# Nanobody mutations against thioredoxin domain-containing protein 12

The target was thioredoxin domain-containing protein 12 from Euthyneura.

Target sequence: MAPFMMLAASALLGSVSAATEQMKSWGKNIHWVSFKEGQRIAREQKKPAMVVIHKSWCRACKALRPRFANSPEIEAMSNDFIMINVEDDDEPRGSEYKPDGAYIPRILFLGPDGQVLNHVFNQKGNSMYKFYYSDAFSIVESMKQVLRLTSGSGRSPVFKGREL

Starting nanobody, numbered sequentially along the chain: QVKLQQSGGGLVQPGGSLRLSCAASESITGPNAMGWYRQAPGNQRELVATITSEGITKYADSVKGRFTISRDNAKNTVYLQMNNLEPGDTAVYYCNLQIEGRGGRIEDYWGQGTQVTVSS

Predicted structure:
């Protein structure tokens, strides 16, 4: 029995863990994963990923959360992405996850190889905070852009969002 | 500019208790989190416990049930009660304050560190 928790850890913890409940608050029908697990799955399935970086105490994050969670468009499109939710200290440390700064929330898109797609950002948002989104519409527009650029991304991408 | 002043710490025998304090130099308004991190020689700094301005706590697995984080918002002070101390708790403990600033930018402040040594 020693590694029973290890054998069942990820699968059996999904219904109860505080991290699982906070992830579901961003959309209960979205298949949320942690950053480490998301990177693994994205490589295996050759799918792009969305990384939602937030703090449990951040006002802007709390404001975005229900708008994100209640968007039927985000929910429907989420099936084409590995959906990664990182809260507080779960945030990945690399500088590539802060392309224009460490503000929150940040929504980043990864290509199927795990590289951050820096050219996918909220184009109609504040240019000082490119990866800041305040509404579901702008997020959906970026999701559409990623799917166009990585069309059939587990497939033969437009080479991972290469700039045109 | 917020400054964090730490107090407490020291030498204690295994099974003993210590209480760390960390006071911010000014009132902290708006969303924020305070916490404790520790660093033993040769290791990376690691999370010990955090508490949000709304009182939500999170603990590292290694200290759950032994350590308690609390805060007094009127005094801008965070506390770490450390019970049943073990030699593995020996480290420099750092207080941290994160504040949501303009445009969602995180203002990040660190205390000077205080040594905790658990030795017989």
């Amino acid at each position: 029995m020693a590694p029973f928790m290890m054998l069942a850890a990820s699968a059996l913890l999904g219904s109860v863990s505080a991290a699982t409940e906070q992830m579901k608050s961003w959309g209960k029908n979205i298949h949320w994963v942690s950053f480490k697990e998301g990177q693994r799955i994205a490589r295996e399935q050759k799918k792009p990923a969305m990384v939602v970086i937030h703090k449990s105490w951040c006002r802007a994050c709390k404001a975005l959360r229900p708008r994100f969670a209640n968007s039927p468009e985000i929910e429907a499109m989420s099936n084409d992405f590995i959906m990664i939710n990182v809260e507080d200290d779960d945030e990945p440390r690399g500088s590539e996850y802060k392309p224009d700064g460490a503000y929150i929330p940040r929504i980043l898109f990864l290509g199927p190889d795990g590289q951050v797609l820096n050219h996918v950002f909220n184009q109609k948002g504040n240019s000082m905070y490119k990866f800041y989104y305040s509404d579901a519409f702008s997020i959906v527009e970026s999701m559409k852009q990623v799917l166009r650029l990585t069309s059939g991304s587990g497939r033969s991408p437009v080479f991972k969002g290469r700039e045109l | 500019q917020v400054k964090l002043q730490q107090s407490g710490g020291g030498l204690v025998q295994p099974g003993g208790s210590l209480r760390l304090s960390c006071a911010a130099s000014e009132s902290i308004t708006g969303p924020n989190a305070m916490g404790w991190y520790r660093q033993a020689p040769g290791n990376q700094r690691e999370l010990v416990a955090t508490i949000t301005s709304e009182g939500i706590t999170k603990y590292a697995d290694s200290v759950k049930g032994r350590f308690t984080i609390s805060r007094d918002n009127a005094k801008n002070t965070v506390y770490l009660q450390m019970n049943n101390l073990e030699p593995g708790d020996t480290a420099v403990y750092y207080c941290n304050l994160q504040i949501e600033g303009r445009g969602g930018r995180i203002e990040d402040y660190w205390g000077q560190g205080t040594q905790v040594t658990v030795s017989s």

Nothing was measured in a lab: all structures and outcomes here were computed predictions.

## CDR1 and the CDR3 backbone

The first step, A33W, replaced a small CDR1 residue that rested against the target's Trp57. It was predicted to be neutral, so the starting design remained the parent. The nanobody adopted a different pose, with its new tryptophan against the target's Tyr129 and Tyr132. The bulky ring probably did not fit the original arrangement, and the alternative offered no advantage.

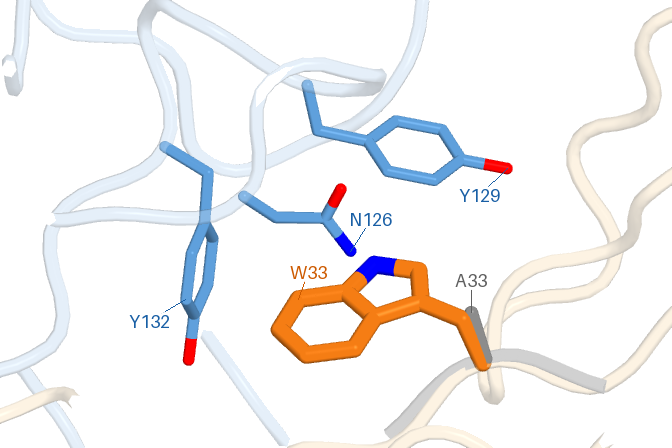
A33W with the old binder laid onto the new pose, showing the old side chain in gray, the new one in orange, and target Asn126, Tyr129 and Tyr132 in blue. Throughout, dashed lines are the polar contacts of just the one model drawn; the description keeps to bonds found in a majority of the models.

G104R changed a CDR3 glycine that formed a backbone-to-backbone hydrogen bond with the target's Ile104. The prediction was again neutral, and the glycine stayed. Arginine leaned on the target's Tyr132, but the backbone bond disappeared, as did the contact between binder Glu100 and target Cys58. Gains and losses may have cancelled.

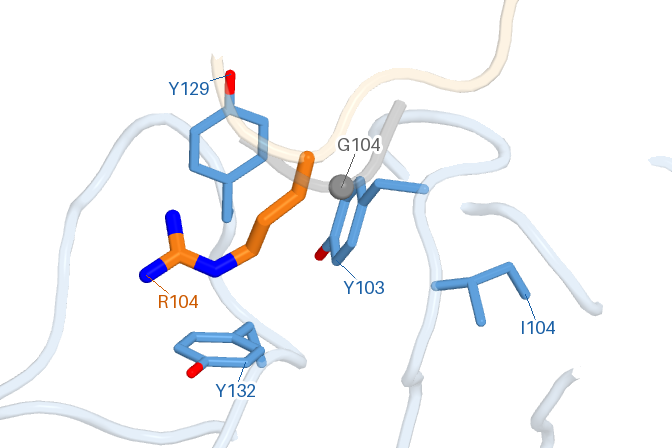
G104R with target Tyr103, Ile104, Tyr129 and Tyr132.

## CDR2 beside the target's Trp57 and Lys62

In CDR2, Thr52 lay against the target's Trp57, and T52S removed its methyl group. This mutation was predicted to be beneficial and gave a new parent. Serine kept the tryptophan contact, while binder Ile106 gained one with target Lys55. Losing the branch may have let the nanobody settle more closely around the ring.

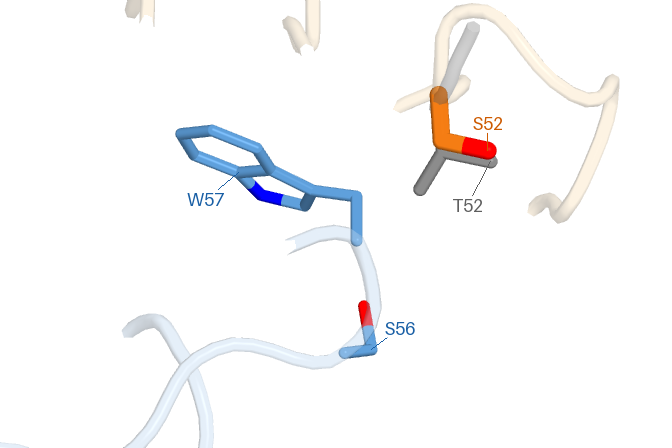
T52S with target Ser56 and Trp57.

S52D/E54D altered that serine together with binder Glu54, which formed a salt bridge to the target's Lys62. The pair came out as neutral in the prediction and was not kept. Asp52 still met the target's Trp57 and Asp54 retained the salt bridge, although binder Arg105 stopped lying against target Tyr129. Both CDR2 interactions apparently tolerated aspartate, but the individual effects could not be separated.

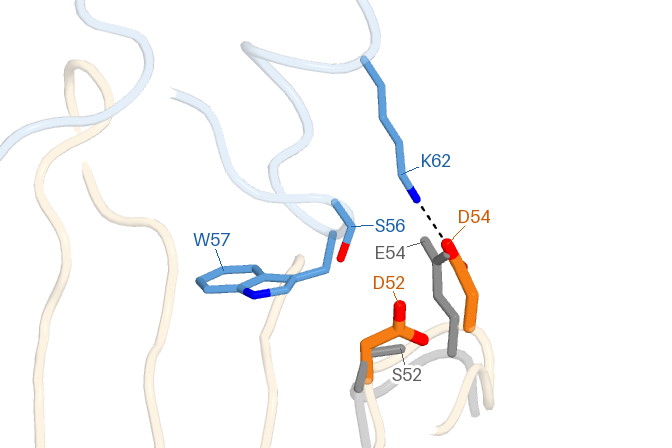
S52D/E54D with target Ser56, Trp57 and Lys62.

The next step, E54D/R102A, shortened the same acid and trimmed a CDR3 arginine that only grazed the target's Tyr129. Together they were predicted to be beneficial, and both entered the parent. Asp54 held the bridge to target Lys62, and Ala102 remained marginal. A shorter acid has less flexibility to lose on binding, and the arginine may have been dispensable, but neither mutation was tested alone.

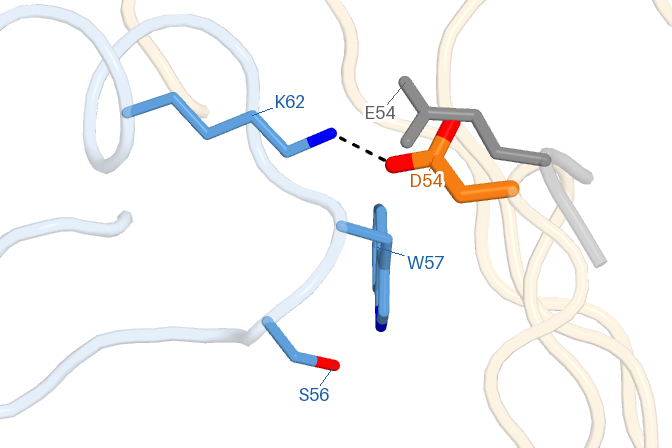
E54D with target Ser56, Trp57 and Lys62.

D54Q/I99M removed the charge facing target Lys62 and replaced a CDR3 isoleucine at the fringe of target Trp57. The combination was predicted to be strongly deleterious and was dropped. Gln54 made a hydrogen bond in place of the salt bridge, and Met99 stayed peripheral. Binder Glu100 lost its packing with target Cys58 and Arg59, and framework Gln44 lost a hydrogen bond to target Arg93. Weaker electrostatics or a disturbed CDR3 could each have contributed.

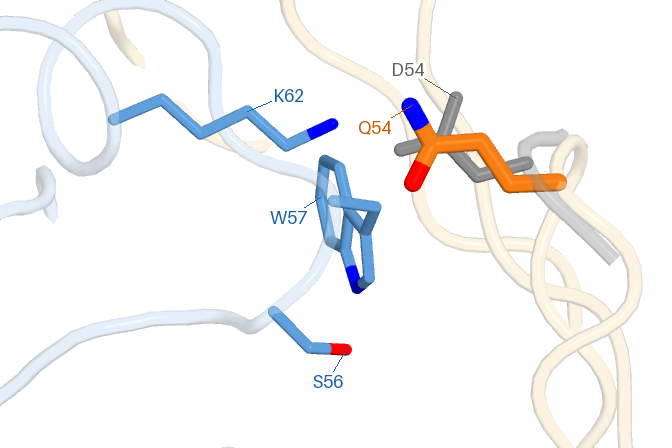
D54Q with target Ser56, Trp57 and Lys62.

## CDR3 and CDR1 around the target's Trp57

Binder Gln98 also bordered the target's Trp57, and Q98L made it hydrophobic. The predicted effect was deleterious, so glutamine was retained. Leucine still reached the ring, but binder Lys58 no longer rested against target Asp88. Its branched shape may have shifted the fit, a reminder that an aromatic neighbor does not always call for a greasier residue.

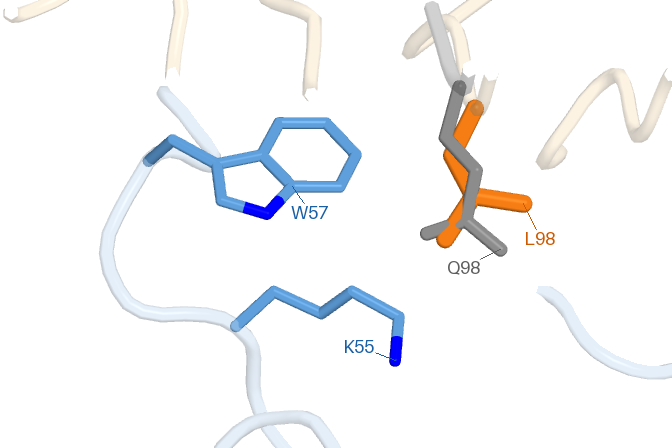
Q98L with target Lys55 and Trp57.

G30K added a lysine at a CDR1 position with no stable target contact. It was predicted to be neutral, leaving the parent unchanged. The lysine found no lasting partner either, and neighboring Pro31 lost touch with target Trp57. The side chain probably remained in solvent, where it could add little.

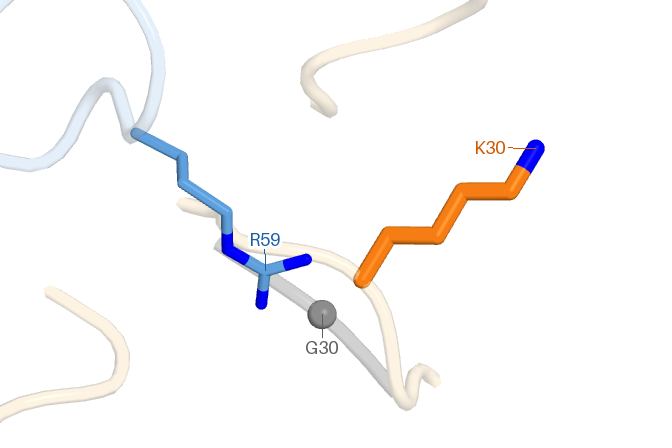
G30K with target Arg59.

With A33P, the binder alanine against target Trp57 became proline. A strongly deleterious effect was predicted, and the mutation was discarded. No reliable bound arrangement emerged, so there were no new contacts to interpret. Size alone seemed an unlikely cause, since tryptophan had been tolerated in another pose. Proline restricts the backbone and lacks an amide hydrogen, which may have disrupted the end of CDR1.

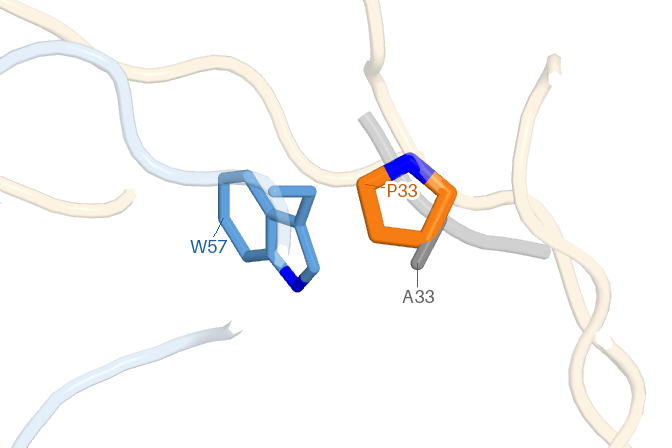
A33P with target Trp57.

I99M was then tried alone, at the binder position that just skimmed target Trp57. The prediction classed it as deleterious, and isoleucine stayed. Methionine was equally marginal, but adjacent Glu100 lost its packing with target Cys58 and Arg59 and its hydrogen bond to the Arg59 backbone. The branched isoleucine probably helped position that glutamate. Because D54Q/I99M had fared worse still, removing the acid at position 54 likely carried its own cost.

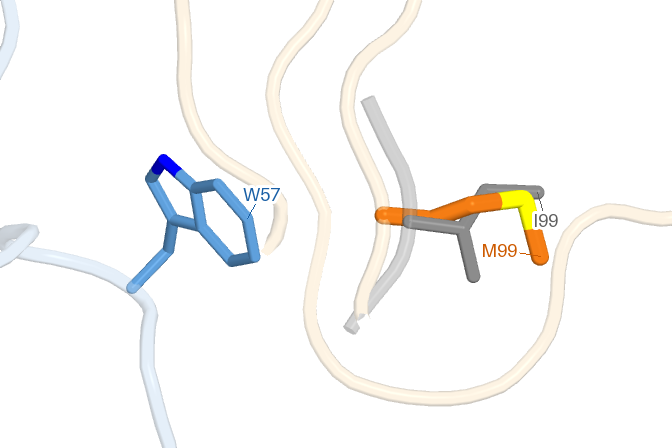
I99M with target Trp57.

## The CDR3 tip and the CDR1 flank

G103P replaced a CDR3 glycine that had only glancing contact with the target's Tyr103 and Tyr129. This step was predicted to be strongly beneficial and became the parent. Proline merely brushed target Ala60 and Tyr132, so direct contacts did not explain the gain. It may instead have stiffened a glycine-rich loop in a shape suited to the target.

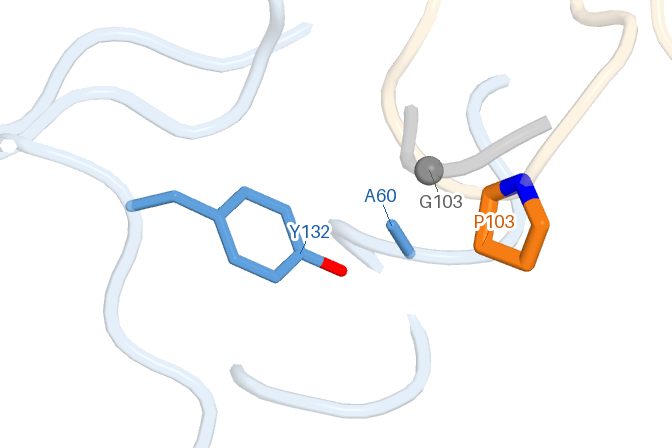
G103P with the old binder laid onto the new pose, beside target Ala60 and Tyr132.

In CDR1, Asn32 made only faint contact with target Trp57, and N32L swapped it for a nonpolar residue of similar size. The result was predicted to be deleterious, and it was not carried forward. Leucine hardly reached the ring either, leaving no explanation in the contacts. Asparagine may have supported the loop's own conformation.

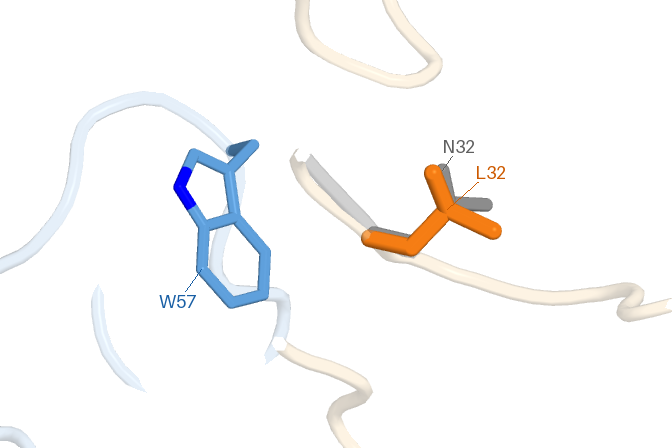
N32L with target Trp57.

P31F/A33L enlarged two CDR1 residues: Pro31, which sat against target Trp57 and Arg59, and Ala33, beside the same tryptophan. For this pair the prediction was strongly deleterious, and the parent stood. The nanobody could not be placed with confidence. Crowding or loss of the proline's constraint was plausible, though neither mutation could be blamed individually.

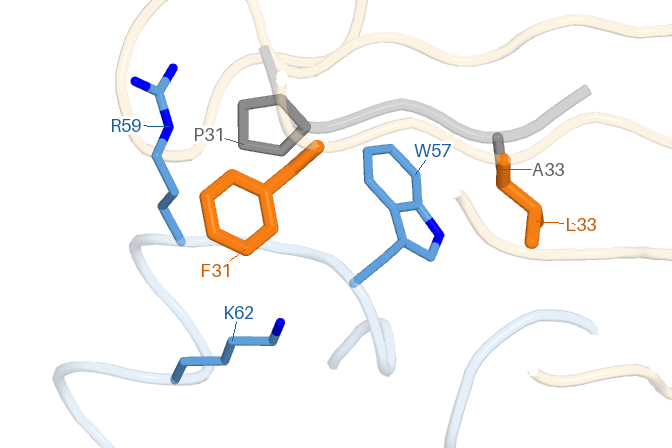
P31F/A33L with target Trp57, Arg59 and Lys62.

## Polar side chains in CDR3 and CDR1

Binder Arg105 both hydrogen-bonded to the target's Tyr129 and lay against it. Shortening it with R105S was predicted to be deleterious, so arginine remained. Serine made no persistent target contact, and binder Gln44 lost its packing against target Arg93. Reaching the tyrosine apparently required a long side chain.

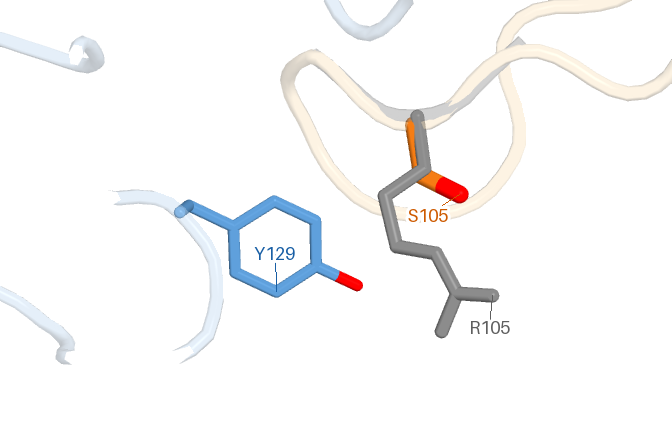
R105S with target Tyr129.

N32K put a long, charged residue in place of the binder asparagine at the edge of target Trp57. It was predicted to be strongly deleterious and was set aside. Lysine remained peripheral, yet binder Pro31 lost the tryptophan, and framework Tyr37 lost its hydrogen bond and packing with target Asp89. Together with N32L, this suggested that asparagine shaped CDR1 and thereby helped seat the nanobody.

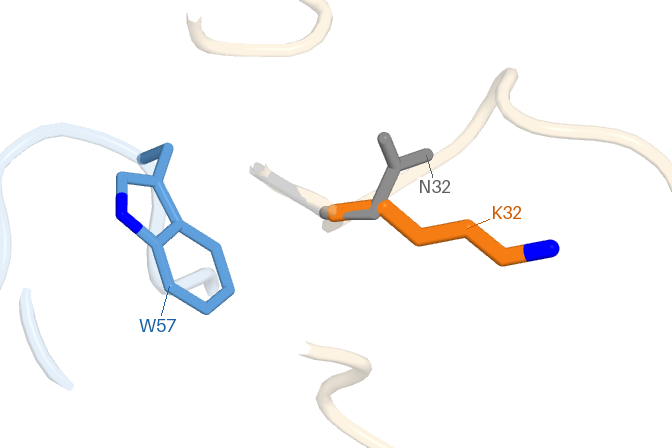
N32K with target Trp57.

E100I changed the CDR3 glutamate that nestled against target Cys58 and Arg59 and hydrogen-bonded to the backbone of Arg59 and Ala60. Strongly deleterious was the predicted outcome, and the parent was kept. No trustworthy pose remained. Backbone amides at the start of a helix are good partners for a carboxylate, and isoleucine probably removed such an anchor.

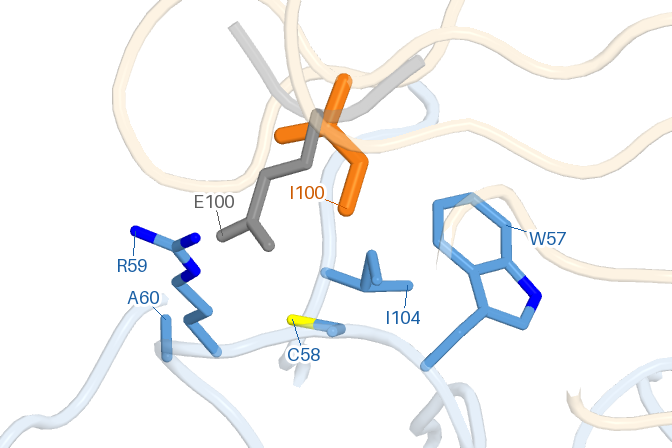
E100I with target Trp57, Cys58, Arg59, Ala60 and Ile104.

## The whole interface

The best design carried T52S/E54D/R102A/G103P. It was predicted to be far better than the starting nanobody, with a confidently modelled interface.

Best sequence: QVKLQQSGGGLVQPGGSLRLSCAASESITGPNAMGWYRQAPGNQRELVATISSDGITKYADSVKGRFTISRDNAKNTVYLQMNNLEPGDTAVYYCNLQIEGAPGRIEDYWGQGTQVTVSS

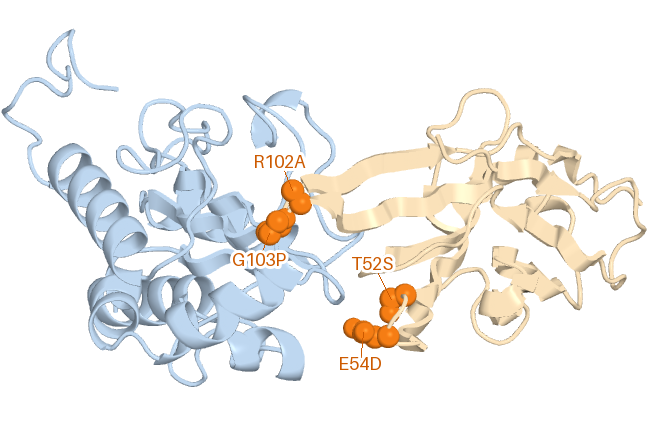
The final complex, with the target in pale blue, the binder in pale orange, and side chains that differ from the start as orange spheres.

The predictions favored surrounding the target's Trp57 with binder Pro31, Ala33, Ser52, Gln98 and Ile106, keeping the CDR1 and CDR2 members compact. They also favored an acid at binder position 100 for the target's Arg59 and Ala60 backbone, another at 54 for target Lys62, and a long arginine at 105 for target Tyr129.

Binder Gly104 paired with the backbone of target Ile104, though arginine was tolerated there. Further support came from binder Tyr37 and Leu47 at target Asp89, Gln44 and Arg45 at target Arg93, and Lys58 at target Glu87 and Asp88, none of which was mutated.

Among residues with little direct contact, the predictions favored the binder's Asn32, Ile99 and Pro103, probably for loop shape. They argued against proline at 33, enlarging 31 and 33 together, shortening 105, and replacing the polar residues at 32, 98 or 100 with hydrophobic ones.